A single proline, with four aromatic side chains of the starting antibody gathered around it, is the landmark of this site on the target, a DUF4326 domain-containing protein. Nearby loops and helices present arginines, glutamates and tryptophans. The structures here are computed, and every verdict on binding is a prediction from a modelled interface, not a measurement.

Target sequence: MTTTKPRLLNARKVGRPNGPVYIGRPSEWGNPFEAGRDGTRDEVIDKFEEWFRSDPDRVARARRLLRGKDLLCWCAPKRCHGEVLLRIANEE

Starting antibody Fv: VH: QVQLVQSGAEVKKPGASVKVSCKASGYTFTDFFINWMRQAPGQGLEWMGWIHDRNPIPTYADKFQGRVTFTLDTSISTAYMELSRLRSDDTAVYYCARTEKVEVDYFKIAIWGQGTLVTVSS VL: DVVMTQSPLSLPVTLGQPASISCRSSQSHDDSNGDNMLHWYLQKPGQSPQLLIYEASNRASGVPDRFSGSGSGTDFTLKISRVEAEDVGVYYCMQSPGWYATFGQGTKLEIK

Predicted starting complex, target first:
Amino acid sequence: MTTTKPRLLNARKVGRPNGPVYIGRPSEWGNPFEAGRDGTRDEVIDKFEEWFRSDPDRVARARRLLRGKDLLCWCAPKRCHGEVLLRIANEE
Amino acid sequence: QVQLVQSGAEVKKPGASVKVSCKASGYTFTDFFINWMRQAPGQGLEWMGWIHDRNPIPTYADKFQGRVTFTLDTSISTAYMELSRLRSDDTAVYYCARTEKVEVDYFKIAIWGQGTLVTVSS
Amino acid sequence: DVVMTQSPLSLPVTLGQPASISCRSSQSHDDSNGDNMLHWYLQKPGQSPQLLIYEASNRASGVPDRFSGSGSGTDFTLKISRVEAEDVGVYYCMQSPGWYATFGQGTKLEIK
Repeated sequence: MTTTKPRLLNARKVGRPNGPVYIGRPSEWGNPFEAGRDGTRDEVIDKFEEWFRSDPDRVARARRLLRGKDLLCWCAPKRCHGEVLLRIANEE
Repeated sequence: QVQLVQSGAEVKKPGASVKVSCKASGYTFTDFFINWMRQAPGQGLEWMGWIHDRNPIPTYADKFQGRVTFTLDTSISTAYMELSRLRSDDTAVYYCARTEKVEVDYFKIAIWGQGTLVTVSS
Repeated sequence: DVVMTQSPLSLPVTLGQPASISCRSSQSHDDSNGDNMLHWYLQKPGQSPQLLIYEASNRASGVPDRFSGSGSGTDFTLKISRVEAEDVGVYYCMQSPGWYATFGQGTKLEIK
């Protein structure tokens, strides 16, 4: 059996298949910082990472529920908070 | 049985603030978004925003940004909505609501509180 | 800002006849992704709103099959195949394209 690296999928392209975890809004994994209102796209992603990592319980929950799973959003392949969640959930 | 029970009617003067409570029972409070809506007399429904315990930075509709604050007290399974600098056109019934249980955690706002009338008059 | 426009705003209907309510979004965006994140609510006189249809076409639990929803993109329709007395109230569409939710103005259904 081959192992595949977890991916960030776009729900617009793949729909809502079984297996991937939805991380867009509204969900507990959604980015609470909005581009425009809260900064540029890159700035709100940086704000998301800083905020997300500031609570060890939030990080631990992400490692438990998201590790090894494909993540589903509306943003890929554009840079988005899903890249942050992939790193947090799957890093050592 | 899933229920949202709101605090009683309020009468306020312009410039004051109001804080409406919404006590949840019959489900795991921290698992669902709480939405806030209002309805002015004889008018339609207006979405004010939502909040979730595990993503607690609230989303506010633009119209209310800067005047509304949502908070949660998970120890008593209660959500709060506070609206400041009240005006006469803030007179409305205010509703809290929760999504119905779904495969994804969005869009089905199916469980509503009974509403709280807030009257703002000079 | 997304604006949801309902038509008609007042809908008098004879008992047993069909009714149709339309809802149009001002914003033609695909962030709902073909999911048609459009929902319908009924507010009966003196009651809190209740969910009828979610994601354009799915009936909520306990909703009679005389209610149906359709549409995609910016144009959506709620149909009642045969209006009953208990259907009286104000019907709202609501769109939630992932960031915010917006209600339509409402359609008051009355028996004439």

Antibody residues carry H: for the heavy chain or L: for the light chain, numbered sequentially along each. Residues without a prefix belong to the target. Each step mutates the parent sequence, the best design so far.

## Step 1

Problem: Would you keep the H:T59D + L:D35F variant or drop it?

Solution: Drop it; predicted binding suffers. H:Thr59 in CDR-H2 hydrogen-bonds to Arg25, while L:Asp35 in CDR-L1 has no steady partner. The variant cannot be placed reliably on the target, so disruption of that bond is only a possible cause.

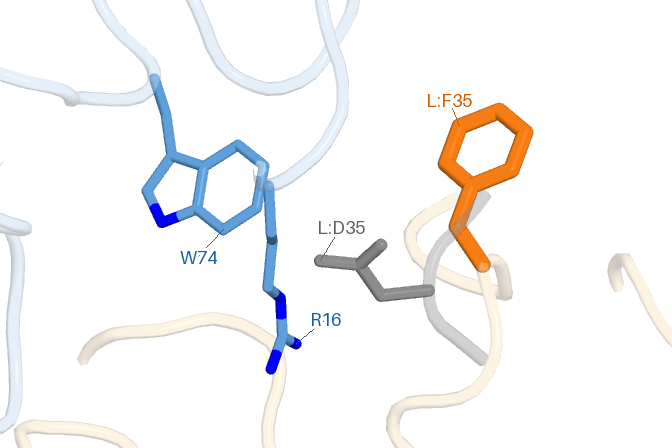
L:D35F near Arg16 and Trp74, overlaid on the parent's pose, with the old side chain gray, the new one orange and target residues blue. Here and below, any dashes link polar atoms that lie close in one sampled model; the text goes by what most predictions agree on, which may be fewer bonds.

## Step 2

Problem: The H:D105I + L:W99Y variant and the parent sequence bind about equally. True or false?

Solution: False; the variant is predicted to bind better. In CDR-H3, H:Asp105 has no steady contact, whereas H:Ile105 rests against Arg16 and Trp74. In CDR-L3, L:Tyr99 lies against Arg25 as the tryptophan does. The backbone of H:Tyr60 also gains a hydrogen bond to Arg37. The added nonpolar packing plausibly helps, though neither mutation is tested alone. Both carry forward.

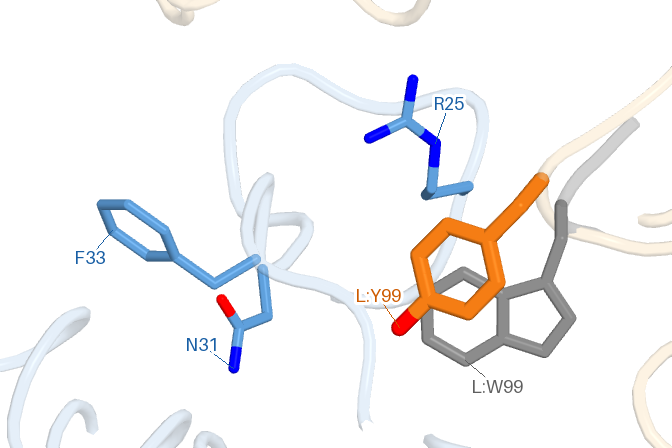
L:W99Y beside Arg25, Asn31 and Phe33.

## Step 3

Problem: Does H:H52R + H:I105V strengthen or weaken the complex?

Solution: It greatly weakens the modelled complex. H:His52 in CDR-H2 only grazes Glu28, and H:Ile105 meets Arg16 and Trp74. Arginine may be too long and valine too short for these spots, but the variant's placement is uncertain.

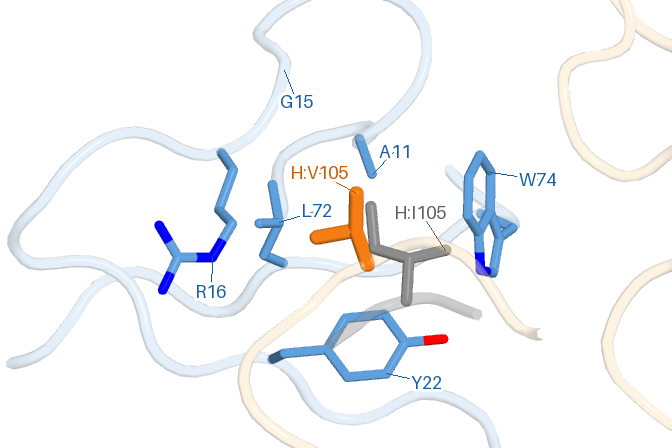
H:I105V among Arg16, Tyr22, Leu72 and Trp74.

## Step 4

Problem: Would you keep or drop H:F33L + H:W50Q?

Solution: Drop it; predicted binding suffers badly. H:Phe33 in CDR-H1 covers Pro26 and Ser27, and H:Trp50 in CDR-H2 covers Arg25 and Pro26. Aromatic faces pair well with proline rings, so removing both may explain why no dependable binding arrangement emerges.

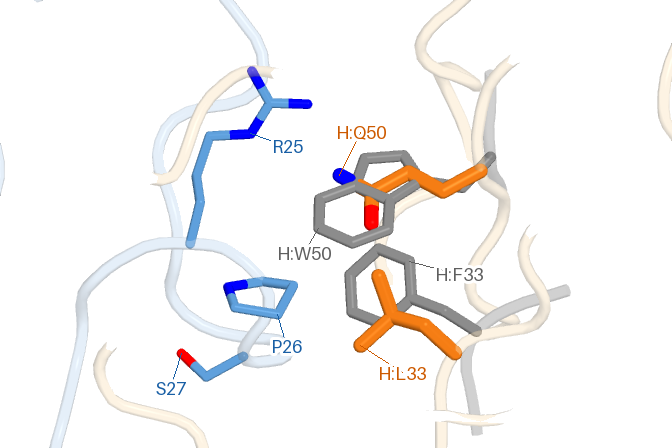
H:F33L + H:W50Q at Arg25, Pro26 and Ser27.

## Step 5

Problem: H:F33R + H:R54G + H:T59N + H:I105L leaves binding about the same. True or false?

Solution: False; computed binding is far worse. The mutations remove the ring over Pro26 and the salt bridge from H:Arg54 in CDR-H2 to Glu28. They also alter the hydrogen-bonding partner of Arg25 and the side chain against Arg16 and Trp74. With no trustworthy structure, blame cannot be divided.

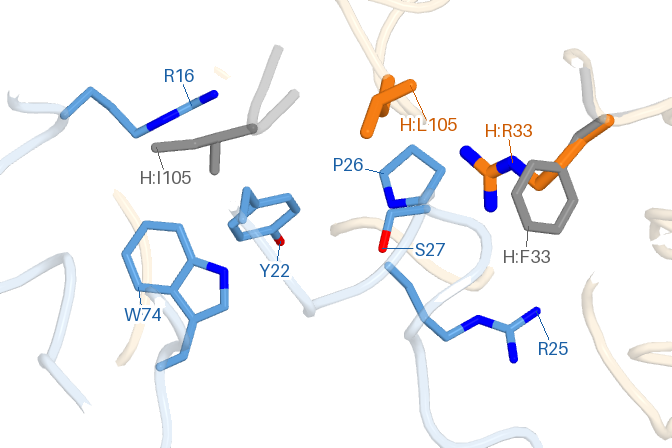
H:I105L + H:F33R overlaid on the parent's pose, near Arg16, Pro26 and Trp74.

## Step 6

Problem: Does H:F33D + L:D30L strengthen or weaken the complex?

Solution: It is predicted to weaken it. L:Asp30 in CDR-L1 merely brushes Arg12, while H:Phe33 sits on Pro26 and Ser27. The new contacts are unresolved, but a small, charged aspartate is probably a poor substitute for that ring.

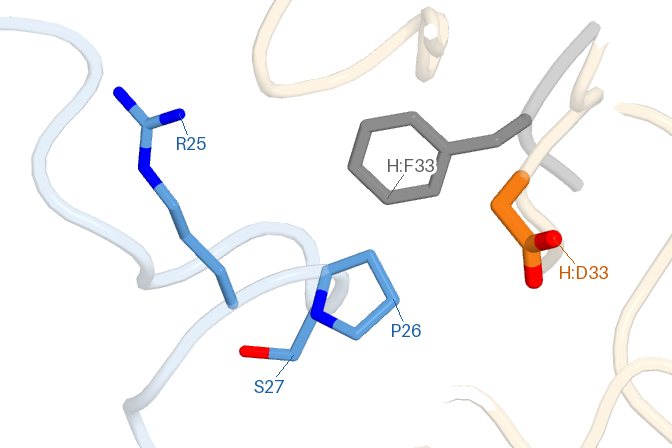
H:F33D beside Arg25, Pro26 and Ser27.

## Step 7

Problem: Would you keep or drop H:F33Y + H:T99S + L:D30E + L:Y100D?

Solution: Drop it; expected binding falls sharply. In the parent, L:Tyr100 of CDR-L3 touches and hydrogen-bonds to Glu34 and Arg37. Aspartate could fall short or repel Glu34. The other mutations are conservative, and H:Thr99 has no steady contact, but an extra hydroxyl near Pro26 might also matter. The model is too uncertain to decide.

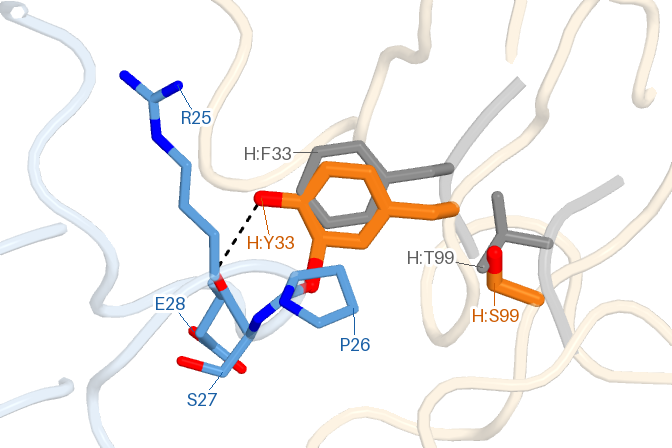
H:F33Y + H:T99S near the target loop from Arg25 to Glu28.

## Step 8

Problem: The H:T99E + H:E103Y variant binds about as well as the parent sequence. True or false?

Solution: False; it is predicted to bind far worse. Neither original CDR-H3 residue holds a steady target contact, and the variant has no reliable placement, so the contacts do not explain this result.

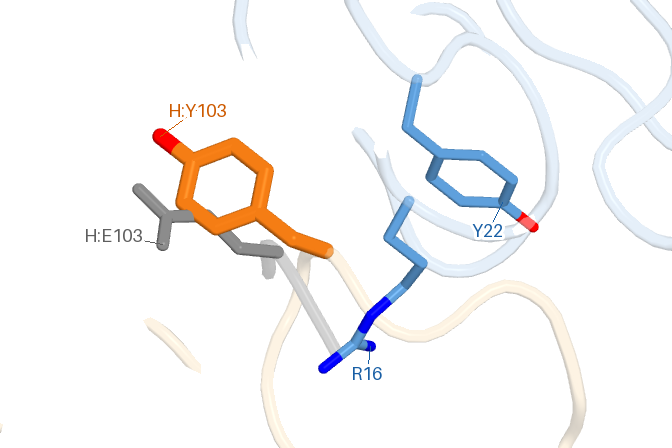
H:E103Y near Arg16 and Tyr22.

## Step 9

Problem: Does H:N55H + H:I57F strengthen or weaken the complex?

Solution: It weakens it severely in the prediction. In CDR-H2, H:Asn55 hydrogen-bonds to the backbone of Glu28 and Gly30, and H:Ile57 nestles against Pro32, Phe33 and Trp51. Backbone bonds demand precise geometry, which two bulkier rings may upset, although their positions remain undetermined.

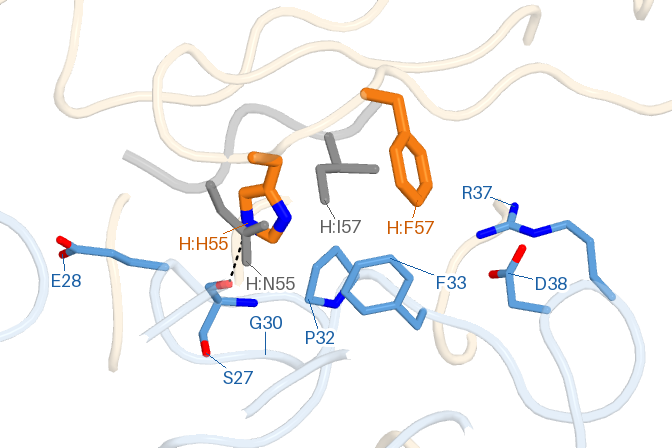
H:N55H + H:I57F near Glu28, Gly30, Pro32 and Phe33.

## Step 10

Problem: Would you keep or drop H:F33V + H:E103S?

Solution: Drop it; modelled binding declines. H:Glu103 has no steady partner, whereas H:Phe33 spans Pro26 and Ser27. Valine is nonpolar but lacks that broad face, a possible cause that the uncertain structure cannot confirm.

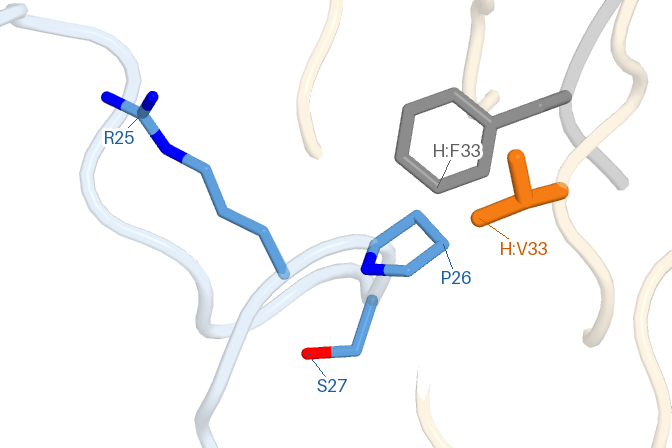
H:F33V beside Arg25, Pro26 and Ser27.

## Step 11

Problem: H:I57W + L:D31F leaves binding about the same. True or false?

Solution: False; predicted binding is much worse. Tryptophan may overcrowd the Pro32, Phe33 and Trp51 patch that holds H:Ile57. In CDR-L1, L:Asp31 only skims Arg12 and Trp74, but replacing it removes a negative charge near an arginine. No convincing complex emerges to test either idea.

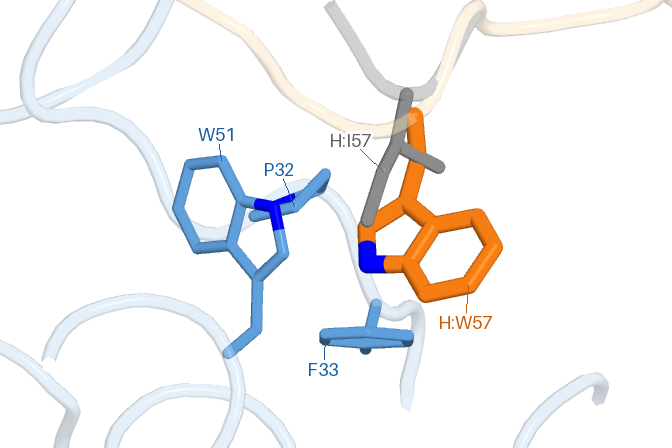
H:I57W overlaid on the parent's pose at Pro32, Phe33 and Trp51.

## Step 12

Problem: Does L:N33D + L:M37F strengthen or weaken the complex?

Solution: It strengthens the modelled complex. L:Asn33 leans on Trp74, whereas L:Asp33 forms salt bridges with Arg41 and Lys78. L:Phe37, replacing a methionine with no steady contact, now meets Trp74. CDR-L1 thus gains charge pairing and aromatic packing, which together seem to outweigh the lost bond from H:Tyr60 to Arg37. Both mutations carry forward.

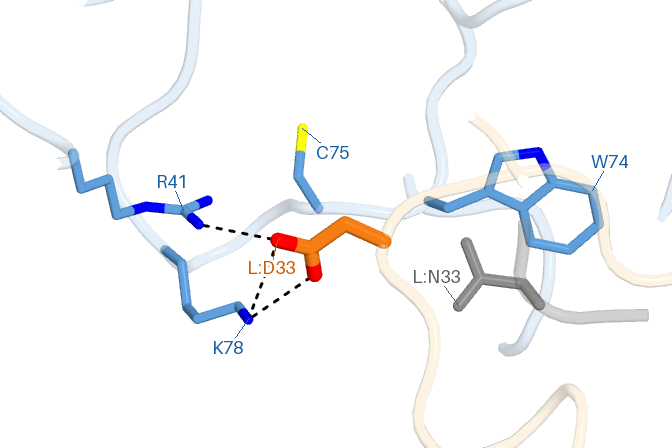
L:N33D near Arg41, Trp74 and Lys78, with the parent overlaid on the variant's pose.

## Step 13

Problem: Would you keep or drop H:P56L + H:F107I + L:S32D + L:Y100H?

Solution: Drop it; computed binding suffers. H:Phe107 in CDR-H3 covers Pro26 and Ser27, but isoleucine only grazes Arg16. H:Leu56 loses the proline's faint touch on Trp51 and Arg58. L:Asp32 trades serine's backbone bond to Arg12 for salt bridges with Arg41 and Lys78, and L:His100 hydrogen-bonds to Glu34 and Arg37 without tyrosine's packing.

Elsewhere, L:Asp35 gains a bridge to Arg12, but L:Asp33 loses Arg41, H:Tyr106 leaves Trp74, H:Asn55 loses its Glu28 bond, and H:Asp31 nears the like-charged Glu28. These costs apparently exceed the gains.

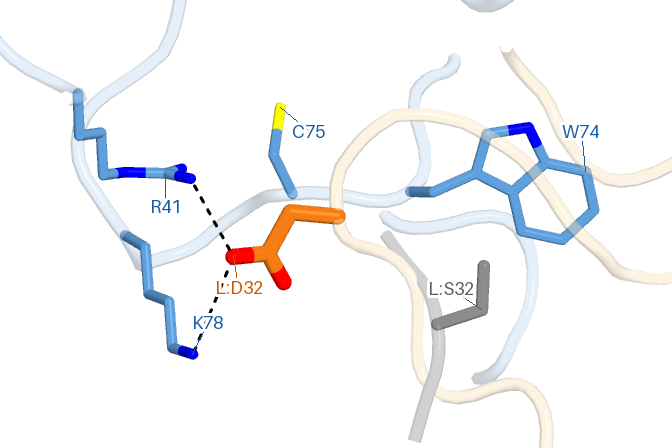
L:S32D near Arg41, Cys75 and Lys78, with the parent overlaid on the variant's pose.

## Step 14

Problem: The H:R54K + H:I57L + L:F37Y + L:Y100R variant and the parent sequence bind about equally. True or false?

Solution: False; the variant is expected to bind worse. H:Lys54 still touches Glu28 and Arg61 but lacks the salt bridge to Glu28. H:Leu57 and L:Tyr37 keep their predecessors' partners. L:Arg100 replaces a hydrogen bond to Glu34 with a salt bridge, while lying against the positive Arg37. These mixed changes single out no cause.

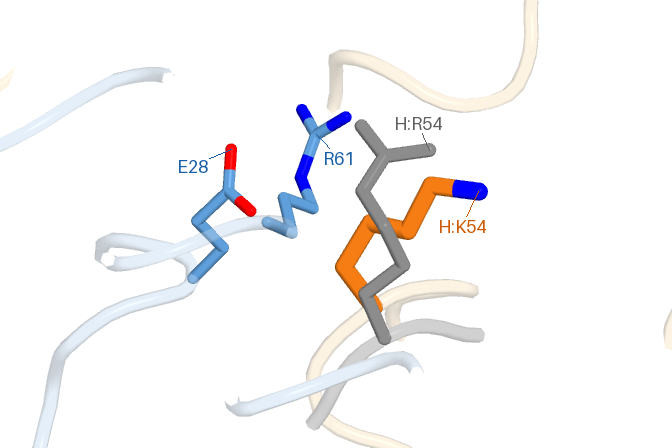
H:R54K beside Glu28 and Arg61.

## Step 15

Problem: Does H:N55I + L:D33S strengthen or weaken the complex?

Solution: It is predicted to weaken it greatly. Isoleucine's side chain cannot copy the hydrogen bonds from H:Asn55 to the Glu28 and Gly30 backbone, and serine cannot form the salt bridges from L:Asp33 to Arg41 and Lys78. Losing both polar anchors may be why the variant finds no clear position.

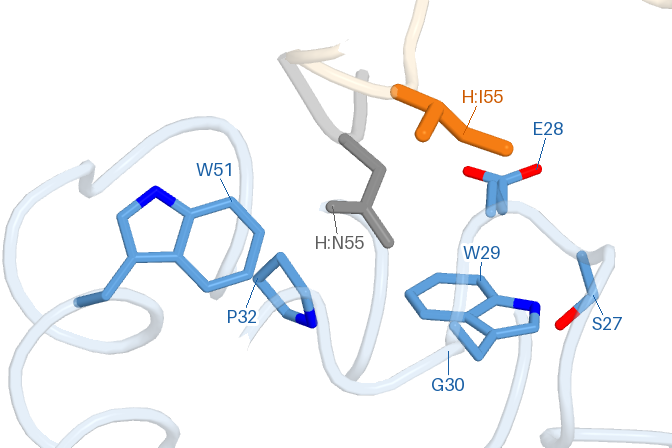
H:N55I near Ser27, Glu28, Gly30 and Trp51.

## Step 16

Problem: Would you keep or drop H:H52M + L:S32D + L:D35Y + L:Y100R?

Solution: Keep it; predicted binding improves. L:Asp32 gives up serine's bond to Arg12 for a salt bridge with Lys78 and a backbone-to-backbone bond with Cys75. L:Tyr35 settles against Trp74, which aspartate hardly reaches. L:Arg100 pairs with Glu34 and rests on Arg37 despite their like charges, and H:Met52 keeps histidine's contact with Glu28.

New hydrogen bonds link H:Asn55 to Ser27 and L:Asp31 to Arg12. The bridges from H:Arg54 to Glu28 and L:Asp33 to Lys78 disappear, and H:Tyr106 leaves Trp74. Since L:S32D and L:Y100R also occur in rejected variants, any benefit may depend on context. All four mutations carry forward.

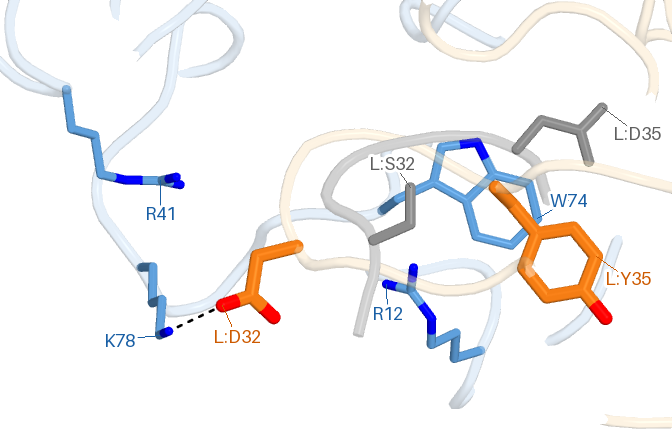
L:S32D + L:D35Y near Arg12, Arg41, Trp74 and Lys78, with the parent overlaid on the variant's pose.

## Step 17

Problem: H:I57F + L:P97N leaves binding about the same. True or false?

Solution: False; modelled binding is worse. H:Phe57 meets Pro32, Phe33 and Trp51 as isoleucine does, and neither L:Pro97 nor L:Asn97 steadily touches the target. H:Arg54 regains its salt bridge and H:Tyr106 engages Arg16, but H:Asn55 loses both its bond and its packing with Glu28. The larger ring may displace this neighbour.

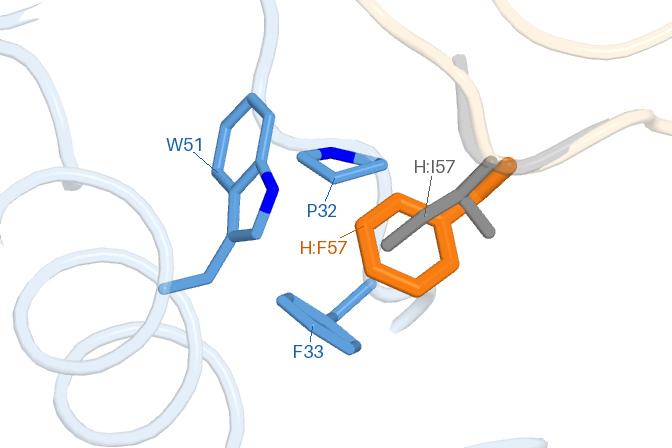
H:I57F at Pro32, Phe33 and Trp51.

## The resulting design

The best design comes from step 16 and is predicted to bind far better than the start, with moderate confidence in its interface. It carries H:H52M + H:D105I + L:S32D + L:N33D + L:D35Y + L:M37F + L:W99Y + L:Y100R.

Final sequence: VH: QVQLVQSGAEVKKPGASVKVSCKASGYTFTDFFINWMRQAPGQGLEWMGWIMDRNPIPTYADKFQGRVTFTLDTSISTAYMELSRLRSDDTAVYYCARTEKVEVIYFKIAIWGQGTLVTVSS VL: DVVMTQSPLSLPVTLGQPASISCRSSQSHDDDDGYNFLHWYLQKPGQSPQLLIYEASNRASGVPDRFSGSGSGTDFTLKISRVEAEDVGVYYCMQSPGYRATFGQGTKLEIK

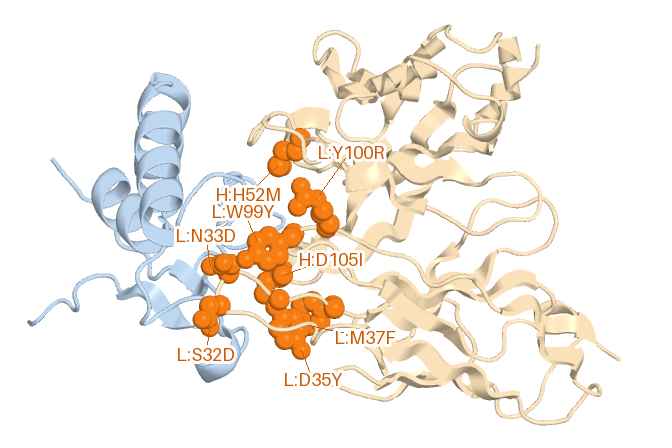
The whole final complex, with the target pale blue, the antibody pale orange and side chains that differ from the start as orange spheres.

## What this target wants

Every step combines mutations, so preferences at single positions are inferences. On the heavy chain, the predictions favor the aromatic faces of H:Phe33 and H:Trp50 on Pro26, and the small amide of H:Asn55 on the backbone of Ser27, Glu28 and Gly30. The long side chains of H:Met52 and H:Arg54 lie against Glu28. Branched nonpolar residues suit two patches: H:Ile57 on Pro32, Phe33 and Trp51, and H:Ile105 on Arg16 and Tyr22.

On the light chain, they favor acidic L:Asp32 and L:Asp33 facing Lys78 and Arg41, aromatic L:Tyr35 and L:Phe37 against Trp74, the ring of L:Tyr99 on Arg25, and basic L:Arg100 paired with Glu34.

The predictions argue against replacing H:Phe33 or H:Asn55, enlarging H:Ile57, or giving up packing and backbone bonds just to add salt bridges. They also caution against assuming that CDR-H3 residues without target contacts are free to change.